Mutating a nanobody against glucosyl-3-phosphoglycerate synthase

The target is glucosyl-3-phosphoglycerate synthase from Paenibacillaceae.

Target sequence: MKTHPALSIIVPARNEELRIAETLAAVRSASQQWNGLSSIPELELIVVDDGSSDMTYRRAAHWADVVVRHPTCCGKGKALSTGKHAARGNVLVFLDADLGASARFYPELALPVLNGLADMVIAQLAGAARPGGLGLVKKLAKQGVYGLSGFSASAPLSGQRAVRREVLERIGRLSGGFGVEVGLTIDAVKLGYRVLEQPVPFAHRETGRDLHSWLHRGKQLCAVGGTLWRWWRQPVC

Starting nanobody, numbered sequentially: QVQLVESGGGLVQVGGSLRLSCVVSGSNVDYYAMGWYRQAPGKRREMVADITAYGVTDYAGSVKGRFTISRDNAKKTSYLQMNNVKPEDTGVYYCRLGRFSPYWGQGTQVTVSS

All structures and binding effects here are computed predictions, not experimental findings.

True or false: p.Ser101Ala, in CDR3, would cost the starting binder some of its binding. Prediction: true, a great deal is lost. Ser101 only grazes target Asp65, yet with alanine the binder has no reliable modelled position on the target. So faint a contact does not explain the loss. The starting sequence remains the working design.

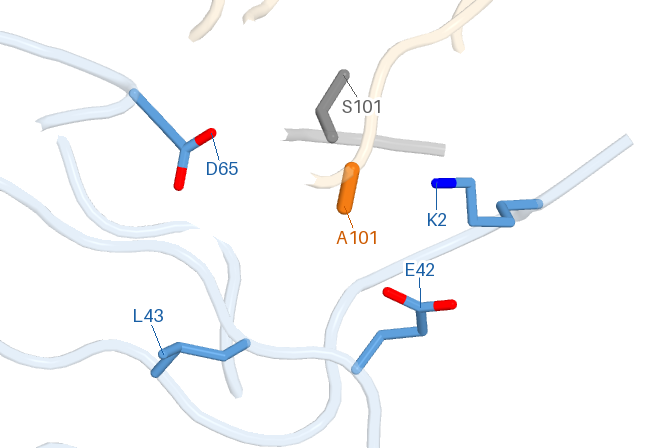
Binder p.Ser101Ala near target Glu42 and Asp65, with the old side chain gray, the new one orange and target residues blue. Here and below, any dashes link polar atoms that lie close in one sampled model; the text follows the consensus of the predictions, so the two can differ.

Rate p.Tyr31Gly, in CDR1: helps, hurts, or neutral? Prediction: it hurts. The tyrosine rests against Val68 on a target strand, whereas glycine merely brushes Asp65, Val66 and Val67. Removing the ring probably sacrifices useful hydrophobic contact, and the mutation is dropped.

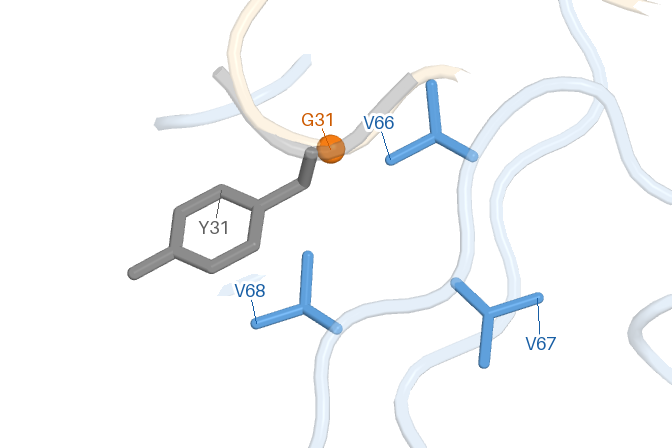
Binder p.Tyr31Gly beside target Val66, Val67 and Val68.

Would p.Ala33Ile, in CDR1, disrupt binding? Prediction: no, it enhances binding. Alanine hardly reaches target Asp65. Isoleucine packs against both Ala61 and Asp65, and its backbone hydrogen-bonds to that of Asp65. Binder Arg99 also gains a hydrogen bond to the target's Ala61 backbone. The larger, branched side chain seems to fill spare room and settle the neighbouring chain. This becomes the working design.

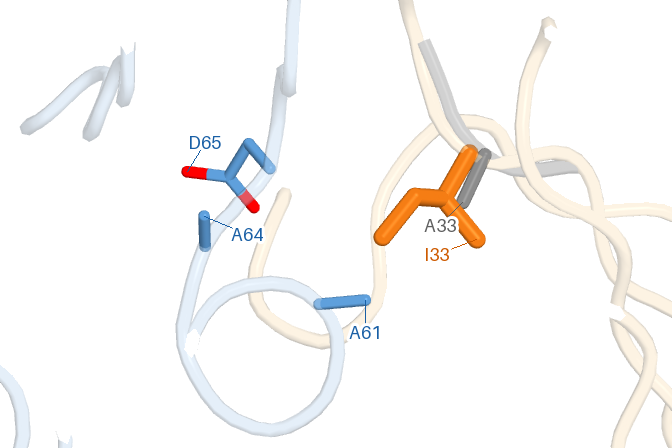
Binder p.Ala33Ile with target Ala61, Ala64 and Asp65.

Does p.Thr52His, in CDR2, impair binding? Prediction: yes, severely. Threonine both hydrogen-bonds to and lies against Tyr57 on a target helix. With histidine, no convincing complex emerges. Its ring may be too bulky for a spot that suits a small hydroxyl-bearing residue, and Thr52 stays.

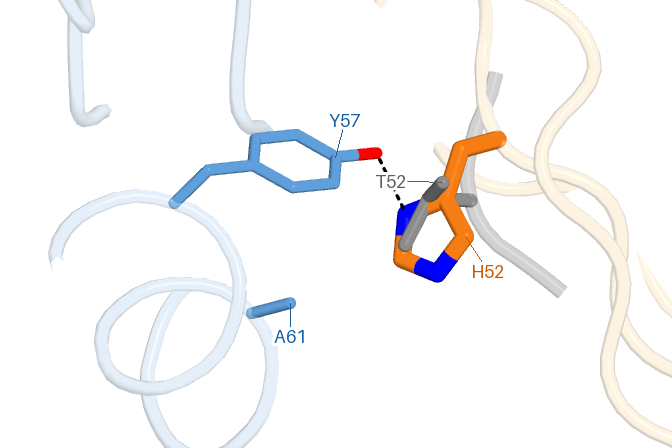
Binder p.Thr52His near target Tyr57 and Ala61.

After p.Arg99Lys, in CDR3, how well does the binder bind? Prediction: probably better than before. Arginine hydrogen-bonds to the target's Ala61 backbone and leans on His62. Lysine packs against both residues, while its own backbone hydrogen-bonds to Asp65. The positive charge is unchanged, so the slimmer side chain may simply fit this helix end more easily. Lys99 joins the working design.

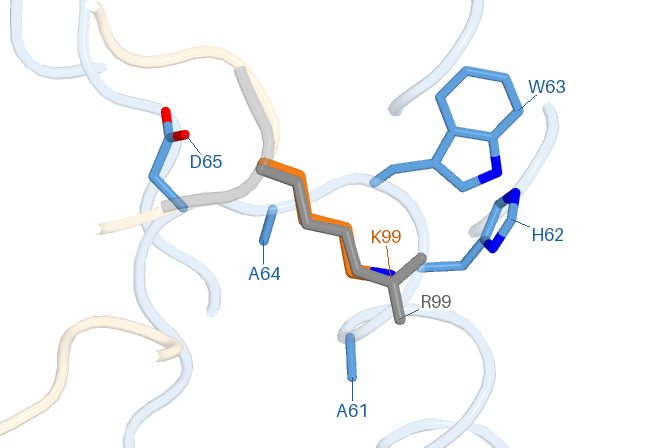
Binder p.Arg99Lys beside target Ala61, His62 and Asp65.

Rate p.Tyr32Arg, p.Thr52Trp and p.Lys99Asn, one in each CDR, as a combined modification. Prediction: very harmful to binding, most likely. In the working design, Tyr32 hydrogen-bonds to target Glu44 and contacts Asp65 and Val66, Thr52 engages Tyr57, and Lys99 lies against Ala61 and His62. The mutant cannot be placed with confidence. Tryptophan might crowd position 52, as suspected for histidine, but the three effects cannot be separated. None is kept.

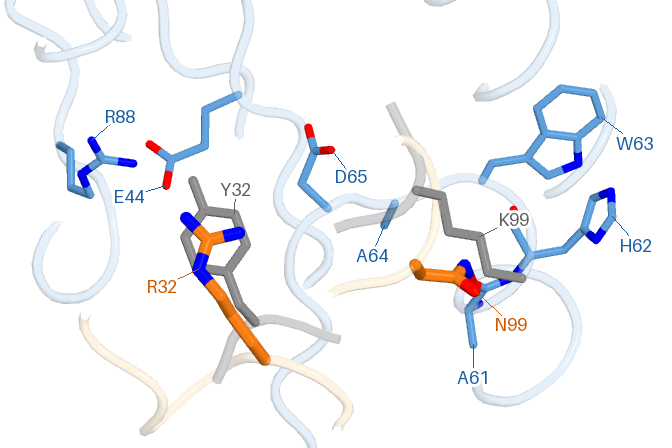
Binder p.Lys99Asn and p.Tyr32Arg with target Glu44, His62, Asp65 and Arg88.

True or false: p.Tyr31His and p.Tyr32Lys in CDR1, with p.Gly98Ser in CDR3, would cost the binder some binding. Prediction: true, and the loss is large. No dependable arrangement is found. This design replaces the tyrosines that meet target Val68, Val66 and Glu44, and adds a side chain where glycine just skims Asp65. Losing both tyrosines is a plausible cause, though serine could contribute. The working design stands.

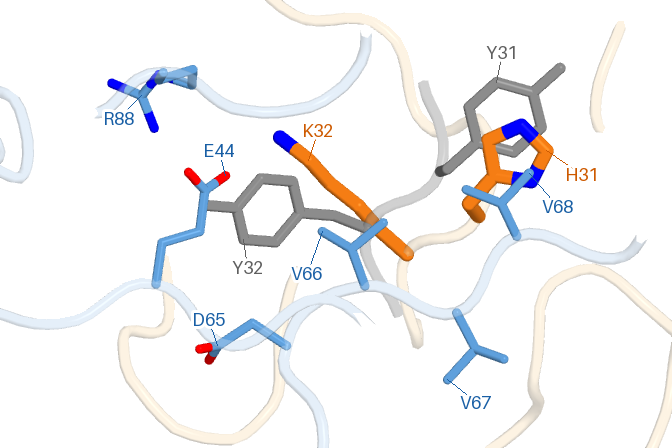
Binder p.Tyr31His and p.Tyr32Lys near target Glu44, Val66 and Val68.

Rate p.Tyr54Phe and p.Val56Met in CDR2, together with p.Lys99Ser: helps, hurts, or neutral? Prediction: the set hurts badly. Tyr54 nestles against target Tyr57, Val68 and Arg69, and hydrogen-bonds to the Arg69 backbone with a hydroxyl that phenylalanine lacks. Methionine lengthens the side chain facing target Tyr57, while serine shortens the one along Ala61 and His62. Any of these could be why the binder finds no clear placement, and all are discarded.

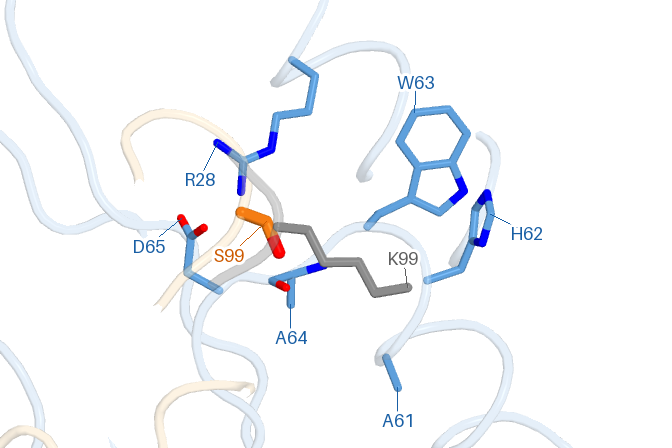
Binder p.Lys99Ser, laid onto the earlier design's pose, near target Ala61, His62 and Asp65.

Would p.Pro102Gln, in CDR3, disrupt binding? Prediction: no, binding looks undisturbed. Proline sits against target Glu42, whereas glutamine only just reaches Lys2. Meanwhile, the backbone of binder Lys99 gains a hydrogen bond to target Arg28. The proline contact may be dispensable, or the new bond may offset it. With no clear gain, the working design is unchanged.

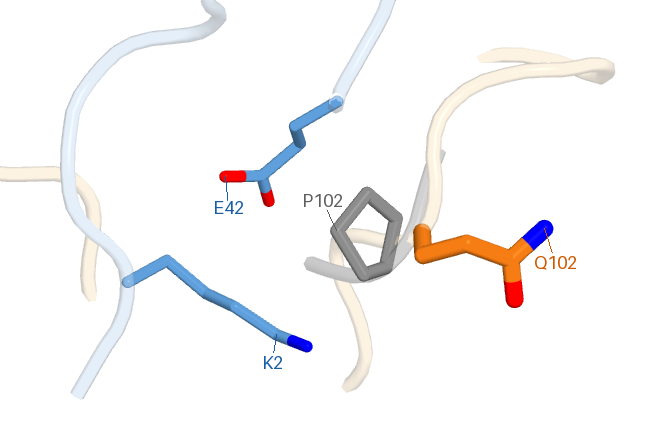
Binder p.Pro102Gln with target Lys2 and Glu42.

Does combining p.Tyr31Gly and p.Gly98Ser with the CDR3 mutation p.Phe100His impair binding? Prediction: yes, greatly. Phe100 packs against target Arg28 and Trp63, and its backbone hydrogen-bonds to Asp65. Histidine is smaller and more polar, the ring against target Val68 is gone again, and position 98 gains bulk near Asp65. No trustworthy complex results. Gly31 was already unfavorable alone, but the share of the other two is unknown. The set is dropped.

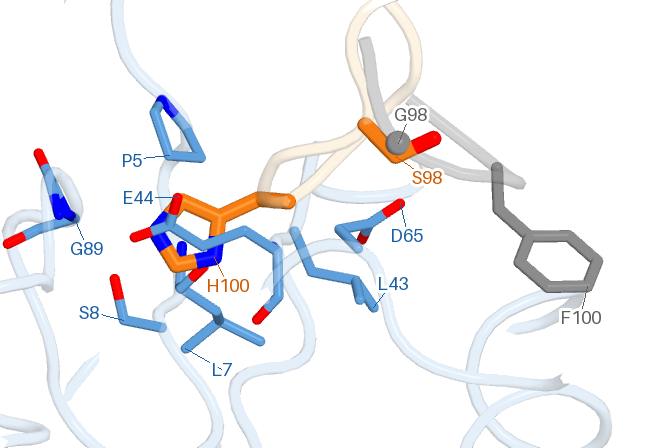
Binder p.Phe100His and p.Gly98Ser, laid onto the earlier design's pose, near target Leu43, Glu44, Asp65 and Arg88.

After p.Val56Leu, p.Ser101Ala and p.Pro102Gln together, how well does the binder bind? Prediction: probably far better than before. In CDR2, valine contacts target Tyr57, and the longer leucine reaches Arg58 as well. In CDR3, Ala101 keeps the backbone hydrogen bond that serine now makes to target Asp65, and adds packing there. Gln102 gives up proline's contact with Glu42 and has no steady partner. Binder Lys99 gains hydrogen bonds to target Arg28 and the His62 backbone.

All three enter the working design, and none can take sole credit. Ala101 was very damaging in the starting binder, so its effect seems to depend on the surrounding sequence.

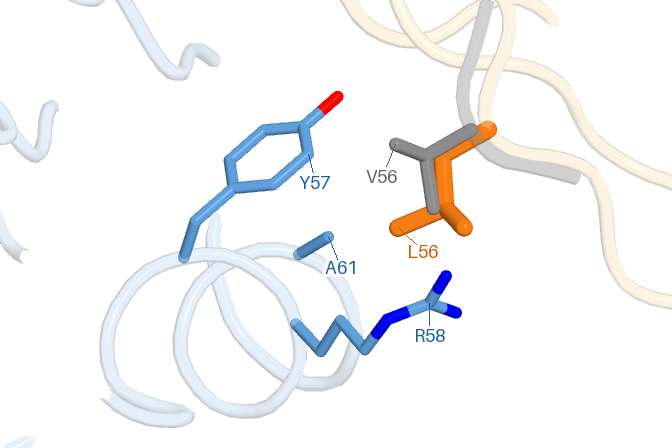
Binder p.Val56Leu beside target Tyr57, Arg58 and Ala61.

Rate p.Tyr32His as a modification to binding. Prediction: harmful, most likely. Tyr32 now hydrogen-bonds to target Glu44 and packs against Asp65, Val66 and Arg88. Histidine retains only Val66, apparently being too short to span the site. A new backbone hydrogen bond between binder Tyr31 and target Val67 does not compensate, and Tyr32 stays.

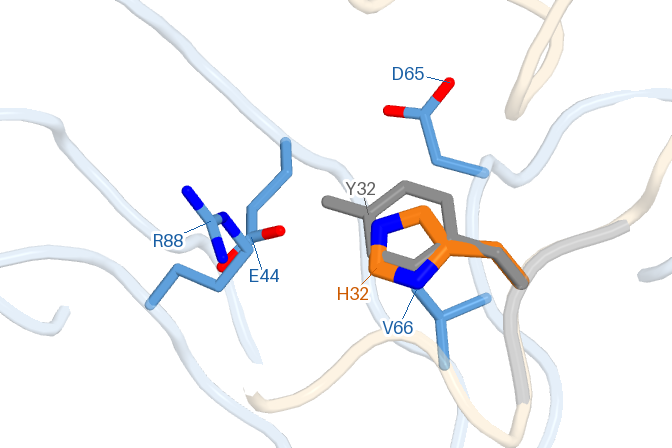
Binder p.Tyr32His with target Glu44, Asp65, Val66 and Arg88.

True or false: p.Tyr32Ala would cost the binder some binding. Prediction: true, binding is weakened. Alanine has neither ring nor hydroxyl, and makes only glancing contact with target Asp65 and Val66. The Tyr31 bond to target Val67 appears again, but binder Asn28 loses its hydrogen bond to the target's His85 backbone. This suggests that Tyr32 also helps position the rest of CDR1. Alanine is not adopted.

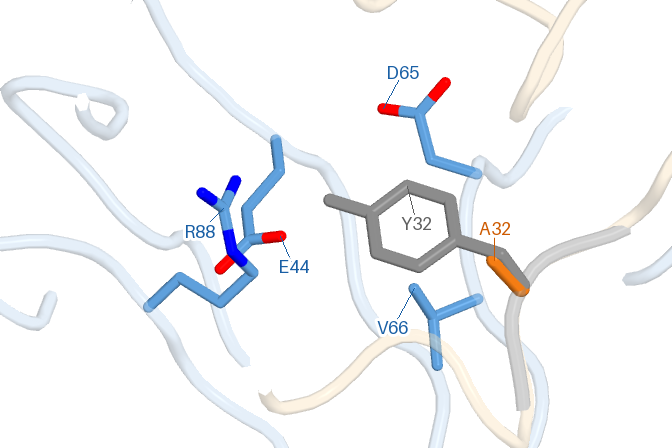
Binder p.Tyr32Ala near target Glu44, Asp65, Val66 and Arg88.

Rate p.Ile33Pro: helps, hurts, or neutral? Prediction: it hurts badly. Isoleucine rests on target Ala61 and pairs its backbone with that of Asp65. Proline has no amide hydrogen to donate and restricts the chain's shape, either of which could spoil that pairing. The mutant has no credible bound position, and Ile33 remains.

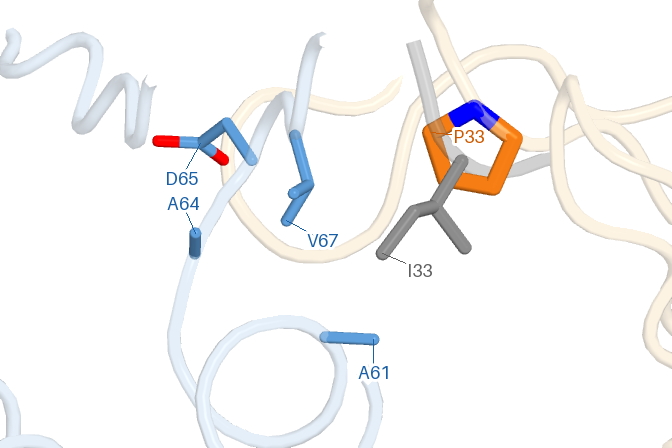
Binder p.Ile33Pro beside target Ala61, Asp65 and Val67.

Would p.Tyr32Arg on its own disrupt binding? Prediction: yes, drastically. Arginine replaces tyrosine's hydrogen bond to target Glu44 with a salt bridge and still contacts Val66, but it puts a positive charge beside Arg88. Binder Arg96 also ends up near target Arg28. Although Tyr31 gains the backbone bond to target Val67, binder Ser27 and Asn28 lose their hydrogen bonds to Arg88, His85 and Ala87. Repulsion and the loosened CDR1 probably outweigh the salt bridge, and the mutation is dropped.

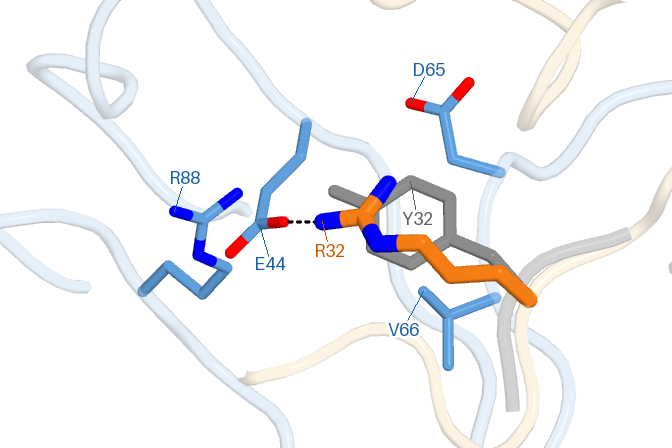
Binder p.Tyr32Arg with target Glu44, Val66 and Arg88.

The best design overall carries p.Ala33Ile, p.Val56Leu, p.Arg99Lys, p.Ser101Ala and p.Pro102Gln. It is predicted to bind far better than the starting nanobody, through a confidently modelled interface.

Final sequence: QVQLVESGGGLVQVGGSLRLSCVVSGSNVDYYIMGWYRQAPGKRREMVADITAYGLTDYAGSVKGRFTISRDNAKKTSYLQMNNVKPEDTGVYYCRLGKFAQYWGQGTQVTVSS

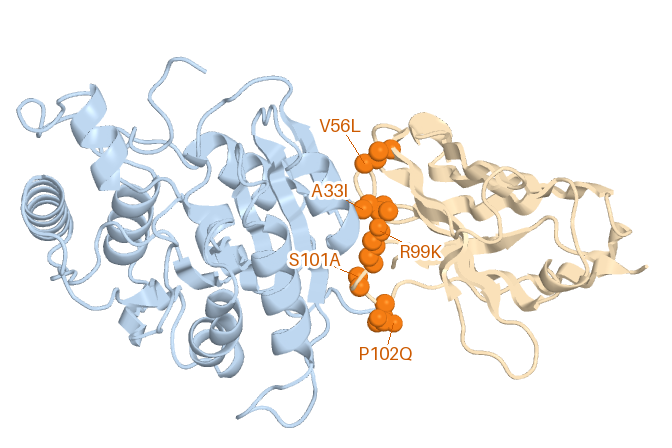
The final complex, with the target pale blue, the binder pale orange and side chains that differ from the start as orange spheres.

Against this target, the predictions favor a binder whose backbone hydrogen-bonds to Asp65, here through positions 33, 99, 100 and 101. They favor a branched hydrophobic residue at 33 against target Ala61, and lysine over arginine at 99 beside His62. Position 31 benefits from a ring against target Val68, and position 32 prefers tyrosine, which reaches Glu44 while packing against Val66 and Arg88. Around target Tyr57, the favored arrangement is a small, polar Thr52 with Tyr54 and Leu56, although the last two were never changed alone. Nor was Phe100, which finishes against target Arg28, Ser31 and Leu43. Binder Ser27, Asn28 and Tyr103 add hydrogen bonds around target His85 to Arg88, while position 102 seems tolerant.

The predictions argue against glycine at 31, proline at 33, bulky rings at 52, and shorter or positively charged residues at 32. They favor Ala101 only in the company of the other retained mutations.